Q: The target is the bacterial HTH-type transcriptional regulator NsrR: MHLTSYTDYALRTLIYLGTQKNDNTLARIKEISEIYKVSTNHMSKVVYELGQIGLISTVRGKNGGIKLAKDPADINIGAVVRKTENLHIVECFDKENNMCIISPACNLKFTLNKALQAYLSVLDQYTLADVISNSDELLDIFRSHDRQV

The starting design is a 92-residue minibinder: DILKEALKNVKEEVKNMKDFEEIKKVMEKVAKELGDEYTWDYLDDYDGGEVTYNFFFKSKDNKTFVVVSVEYDEDDEEDPEVNVSIEEFENQ

In silico complex, binder last:
Amino acid sequence: MHLTSYTDYALRTLIYLGTQKNDNTLARIKEISEIYKVSTNHMSKVVYELGQIGLISTVRGKNGGIKLAKDPADINIGAVVRKTENLHIVECFDKENNMCIISPACNLKFTLNKALQAYLSVLDQYTLADVISNSDELLDIFRSHDRQV
Amino acid sequence: DILKEALKNVKEEVKNMKDFEEIKKVMEKVAKELGDEYTWDYLDDYDGGEVTYNFFFKSKDNKTFVVVSVEYDEDDEEDPEVNVSIEEFENQ
């Protein structure tokens, strides 16, 4: 199972911002783009969408930037993935594009749905705060990549 | 195709603009042509003299997402780089 690029960078953006929570400096799109080596066009879309779902706030102008809109403890990982991810993991779940001839009687469909719910139920047990509990180590990594790699 | 007509002249209209309020007026015209089926907003990003203005247009049914970006270096007299990105989604 692979996360989409959008979900991957959405989670990475939240992780980065979570480690910056004690910093008076707001984060910049280009700063995050450079750390994760992704185009600013792609990152700007990620930032916009995270703003739309209420997970980040933006401050406009030369002294502006982006920050988390919620305490990391209030950001559930499973909830983020549900908002950012396409959860059609097989043709049978996609009713509009379902080409499987045995779909109505398929025990595989029910088994795969149980696996998906187990996957999401694990993620539901974690918040952003849990994921960034090693924030000092994460900050060291981000600072080393902030220099020209 | 209302979207393509609204965006047809955007690159040409802003190709030598660096003033945010002038660029925003062009984007406000785009928003009016797109009508109530679209919402729009913008983000600016400043990094070491590099300036990027991003304008987002998103259909209310979430099937279409447009980014118009205008990027220039404050230390450079060259015209800004203008990019238009259109994404269309099939689901929902």

How does it sit on the target?

A: It presents a beta sheet. Strand 1 makes backbone hydrogen bonds with target R28 and R60, while binder F56 and F65 rest against the target helix bearing S44, K45 and Y48. All structures and outcomes here are computed predictions, untested by experiment.

Q: The first trial is E87Y. True or false: it changes binding very little.

A: False; predicted binding deteriorates. Binder E87, on strand 4, forms a salt bridge with target K45. With tyrosine, the binder cannot be placed reliably, so losing the charge pair is only a possible cause. The start remains the incumbent, the best design so far.

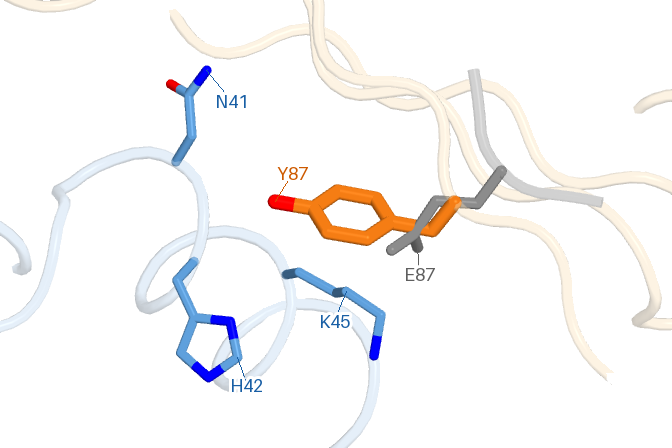
E87Y near target N41, H42 and K45, with the old side chain gray, the new one orange and target residues blue. Throughout, dashed lines are the polar contacts of just the one model drawn; the text follows the consensus of the predictions, so the two can differ.

Q: Following E74L, how does the binder compare with the incumbent?

A: It is predicted to bind worse. Binder E74 pairs with target K62 from a loop. Leucine cannot answer that positive charge, which may be the problem, though there is no dependable pose to inspect. E74 stays.

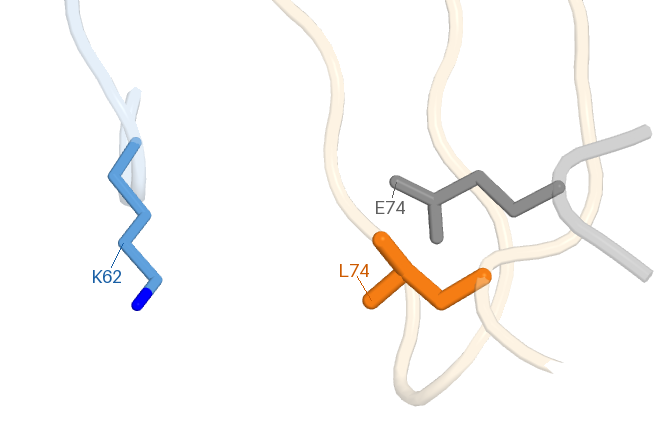
E74L beside target K62.

Q: Would N54Y be worth keeping?

A: Yes, predicted binding improves greatly. On strand 2, binder N54 only grazes target S44, whereas tyrosine lies against target I29, T40 and S44. The ring probably fills space that asparagine leaves empty. Binder S69 also gains a hydrogen bond to target N41. This becomes the incumbent.

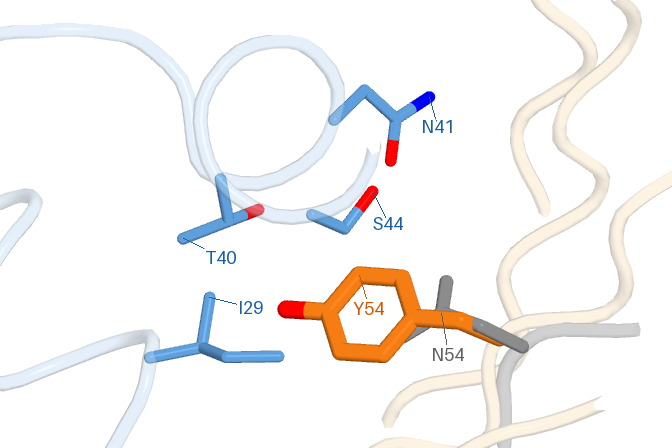
N54Y with target I29, T40, N41 and S44.

Q: Does E50T+S69A tend to improve or spoil binding?

A: It tends to improve it in the predictions, and both substitutions are carried forward. Binder position 50, on strand 2, gives up a salt bridge to target K30, and position 69, on strand 3, gives up its hydrogen bond to target N41. The new residues merely brush those partners. Perhaps the polar contacts do not repay the cost of shedding water, but neither substitution can be credited alone.

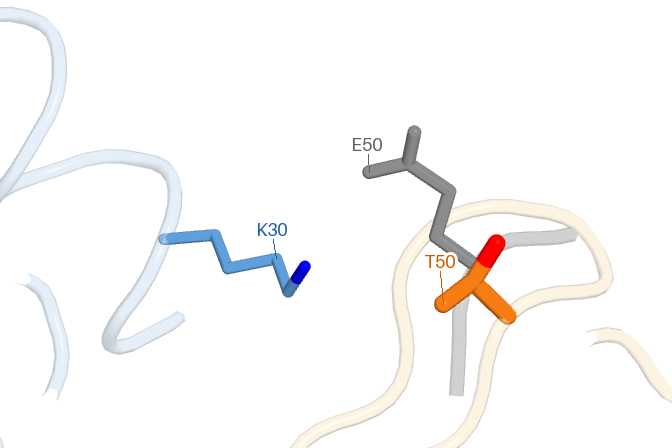
E50T beside target K30.

Q: Is D45Q affinity-enhancing, affinity-reducing or neutral?

A: Strongly affinity-reducing, as modelled. On strand 1, binder D45 hydrogen-bonds to the backbone of target I29 and K30. Glutamine keeps the bond to I29 but loses the one to K30, and the binder shifts. A short, charged side chain seems better matched to this stretch of backbone, and D45 stays.

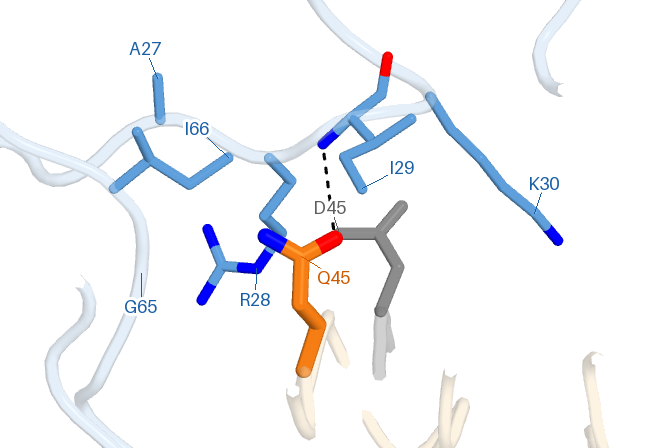
D45Q with target residues including R28, I29 and K30.

Q: True or false: compared with the incumbent, Y54N changes binding very little.

A: False; computed binding deteriorates sharply, so Y54 stays. Restoring asparagine leaves only a glancing contact with target I29. The binder moves, and its D41 and Y42 lose their bonds to target R60. This suggests that the ring helps hold the whole sheet in position.

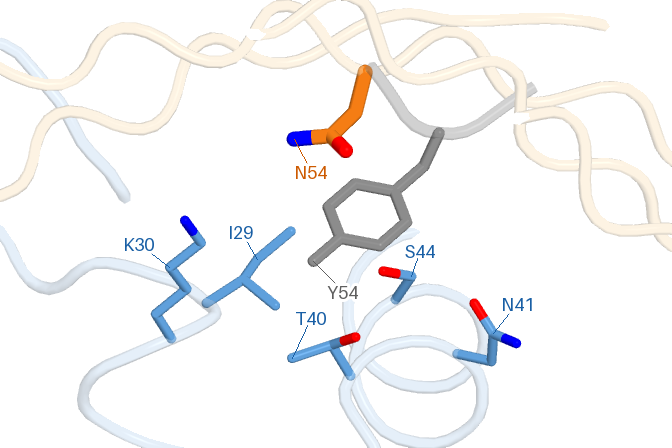
Y54N with target residues including I29, T40 and S44.

Q: How does D45N+Y54F compare with the incumbent?

A: It is predicted to bind far worse and is dropped. Binder F54 touches the same target residues as tyrosine, while N45 loses the backbone bond to target K30 and the packing against R28 and I29. That points toward position 45, echoing D45Q, but this trial cannot exclude a role for the tyrosine hydroxyl.

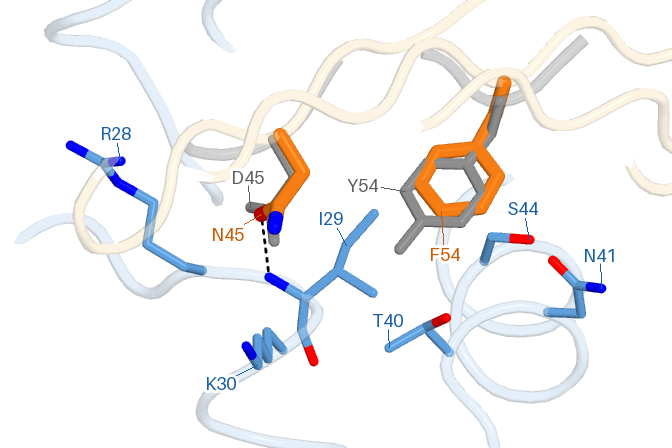
D45N+Y54F with target R28, I29, K30, T40, N41 and S44.

Q: If F56R were adopted, would it be worth keeping?

A: No, predicted binding declines steeply. Binder F56, on strand 2, lies against target S44 and Y48. Arginine still reaches Y48 and adds hydrogen bonds to S44, but binder D41 and Y42 lose their bonds to target R60. A flexible, charged side chain is apparently a poor replacement for the flat, nonpolar ring.

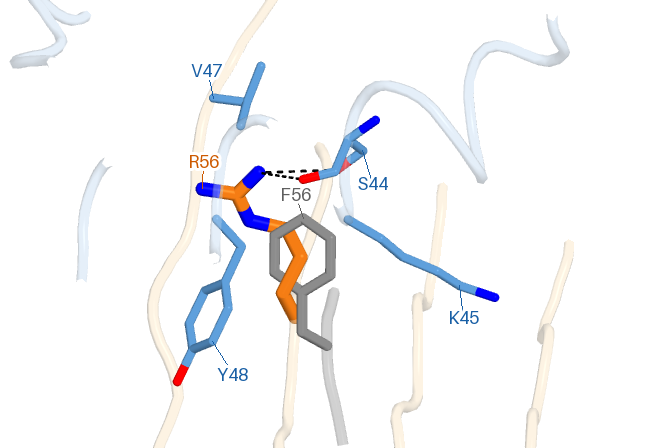
F56R with target S44, K45, V47 and Y48.

Q: Does L43R improve or spoil binding?

A: It is expected to spoil it badly, so L43 stays. This strand 1 leucine nestles against target V47, Y48 and T58. Arginine hydrogen-bonds to T58 but leaves the other residues behind, and binder Y54 loses touch with target T40. The largely nonpolar patch probably favors a hydrophobic partner.

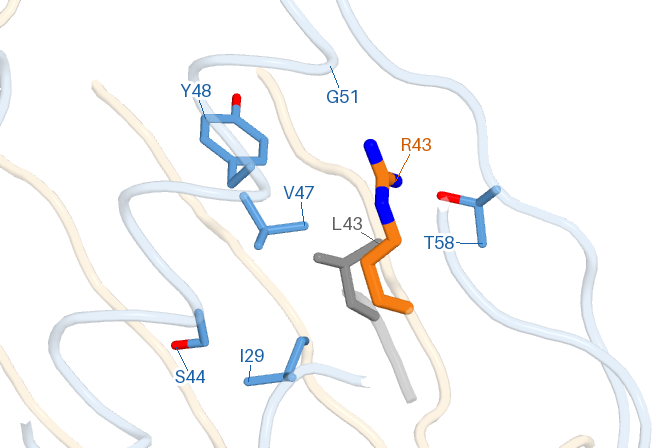
L43R with target residues including V47, Y48 and T58.

Q: How would you classify the effect of T50D on affinity?

A: Affinity-reducing, by prediction, so T50 stays. Aspartate turns a faint contact with target K30 into a salt bridge, but binder D41 and L43 lose packing against target Y48, and L43 also leaves target V47. The charge pair may cost more elsewhere than it earns, which fits the earlier gain from a trial that removes E50.

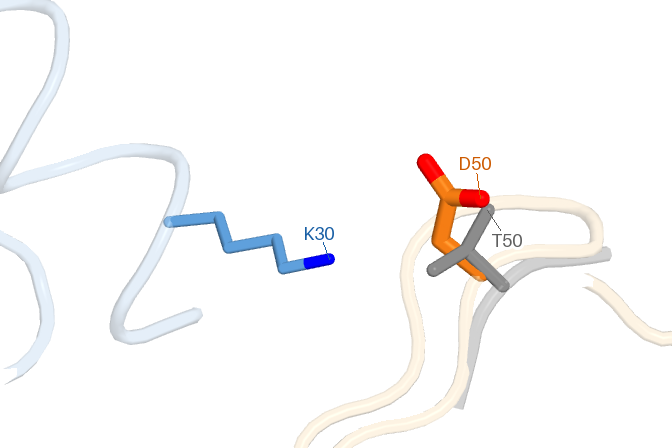
T50D beside target K30.

Q: True or false: Y46D changes binding very little.

A: True; predicted binding is about the same, and the incumbent keeps Y46. Either residue at this strand 1 position makes a backbone hydrogen bond to target R28 and touches G61 and K62. The backbone may matter more than the side chain here. Binder E74 loses its salt bridge to target K62 without evident cost, so that bridge alone may not explain E74L.

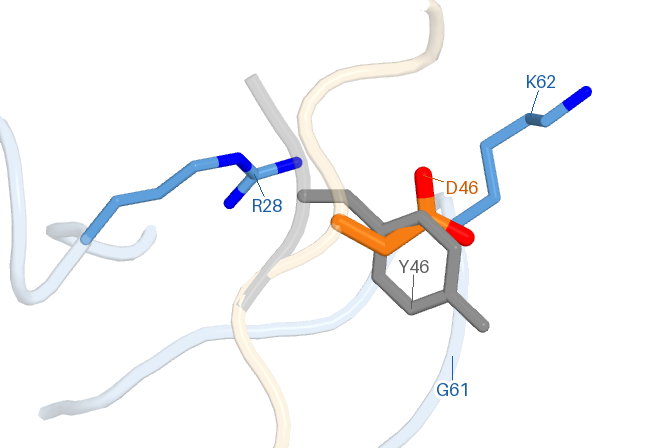
Y46D with target R28, G61 and K62.

Q: Following Y54S, how does the binder compare with the incumbent?

A: Its modelled binding is far worse, and Y54 stays. Serine hydrogen-bonds to target S44 but gives up the packing across I29, T40 and S44. As with asparagine, a small polar group seems unable to replace the ring's broad surface.

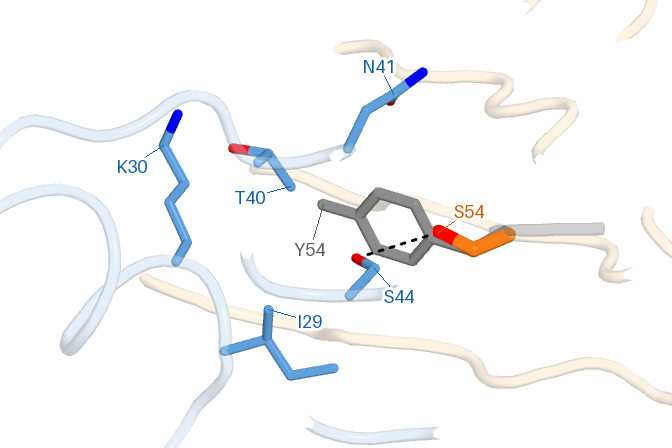
Y54S with target residues including I29, T40 and S44.

Q: Would A69T be worth adopting?

A: No, predicted binding declines. Binder A69 skims target N41, while threonine finds no lasting partner. Packing is also lost between binder L43 and target Y48, binder Y54 and target T40, and binder V67 and target N41. The branched side chain may disturb how the sheet settles.

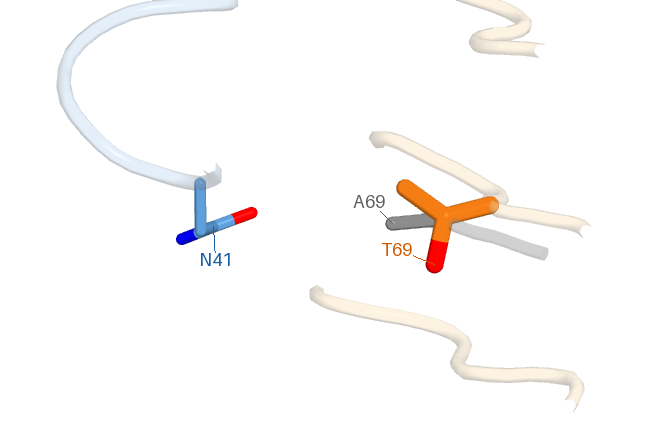
A69T beside target N41.

Q: Does Y54N+A69S tend to improve or spoil binding?

A: It spoils predicted binding severely, and neither substitution is kept. Both new residues lack stable contact with the target, the binder shifts, and its D41 and Y42 again lose their bonds to target R60. Y54N alone causes a large decline, so this says little about serine at position 69.

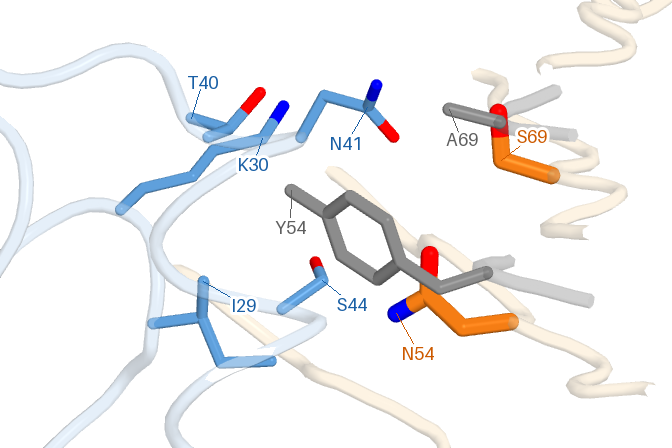
Y54N+A69S with target I29, K30, T40, N41 and S44.

Q: Is L34A affinity-enhancing, affinity-reducing or neutral?

A: Affinity-enhancing, as computed, and it joins the incumbent. Position 34 lies in the binder's second helix, where neither residue makes steady contact with the target. Elsewhere, binder E87 and F89 gain packing against target N41, and F89 against H42, while salt bridges from binder K58 to target E49 and binder E87 to target K45 disappear. The effect is presumably indirect; the contacts do not reveal how it arises.

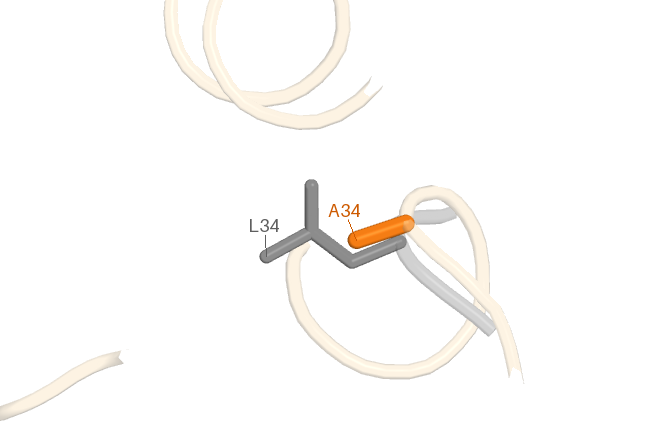
L34A, with no target residue close enough to be drawn.

Q: True or false: compared with this incumbent, V67S changes binding very little.

A: False; predicted binding deteriorates greatly, so V67 stays. On strand 3, valine rests against target N41, whereas serine contacts target K45. Binder E87 and F89 also leave N41, and binder Y54 leaves target T40. The salt bridges lost with L34A return without rescuing the design, suggesting that packing around N41 matters more.

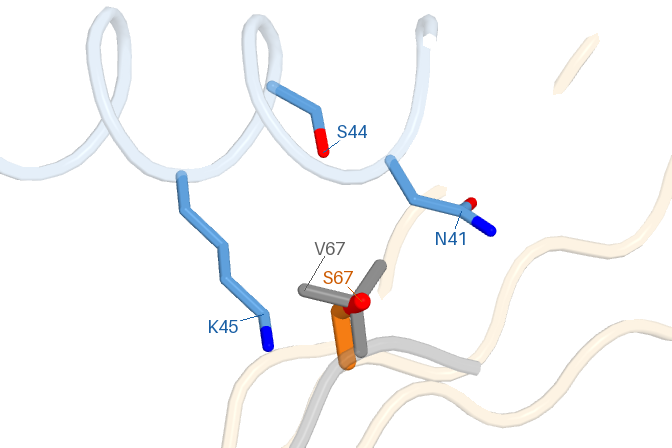
V67S with target N41, S44 and K45.

Q: Which design is best overall?

A: The one carrying L34A+E50T+N54Y+S69A. It is predicted to bind far better than the start, and its interface is modelled with confidence.

Its sequence is: DILKEALKNVKEEVKNMKDFEEIKKVMEKVAKEAGDEYTWDYLDDYDGGTVTYYFFFKSKDNKTFVVVAVEYDEDDEEDPEVNVSIEEFENQ

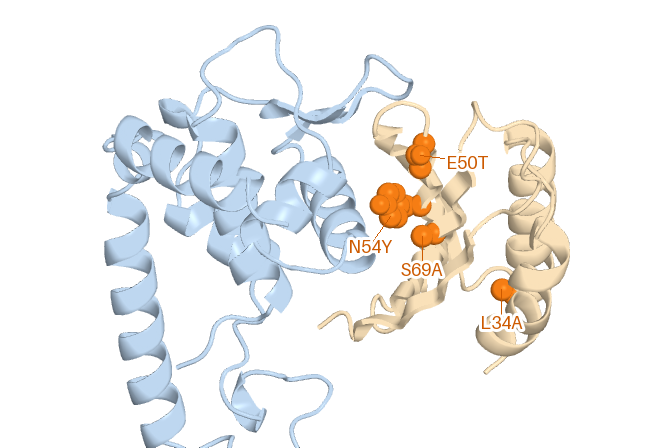
The final complex, with the target pale blue, the binder pale orange and side chains that differ from the start as orange spheres.

Q: What does this target want from a binder?

A: The predictions favor a closely packed sheet. That means a large ring at binder position 54, with tyrosine best supported, against target I29, T40 and S44. It also means nonpolar side chains nearby: binder F56 against target S44 and Y48, binder L43 against target Y48 and T58, and binder V67 against target N41. Binder D45 supplies a short, acidic anchor on the backbone of target I29 and K30.

Around these, the predictions favor binder T50 and A69 together, alanine at 34, and glutamate over the replacements tried at 74 and 87, while position 46 accepts tyrosine or aspartate. They argue against small polar residues at 54 or 67, arginine at 43 or 56, glutamine at 45, and any new hydrogen bond or salt bridge that comes at the expense of the central packing.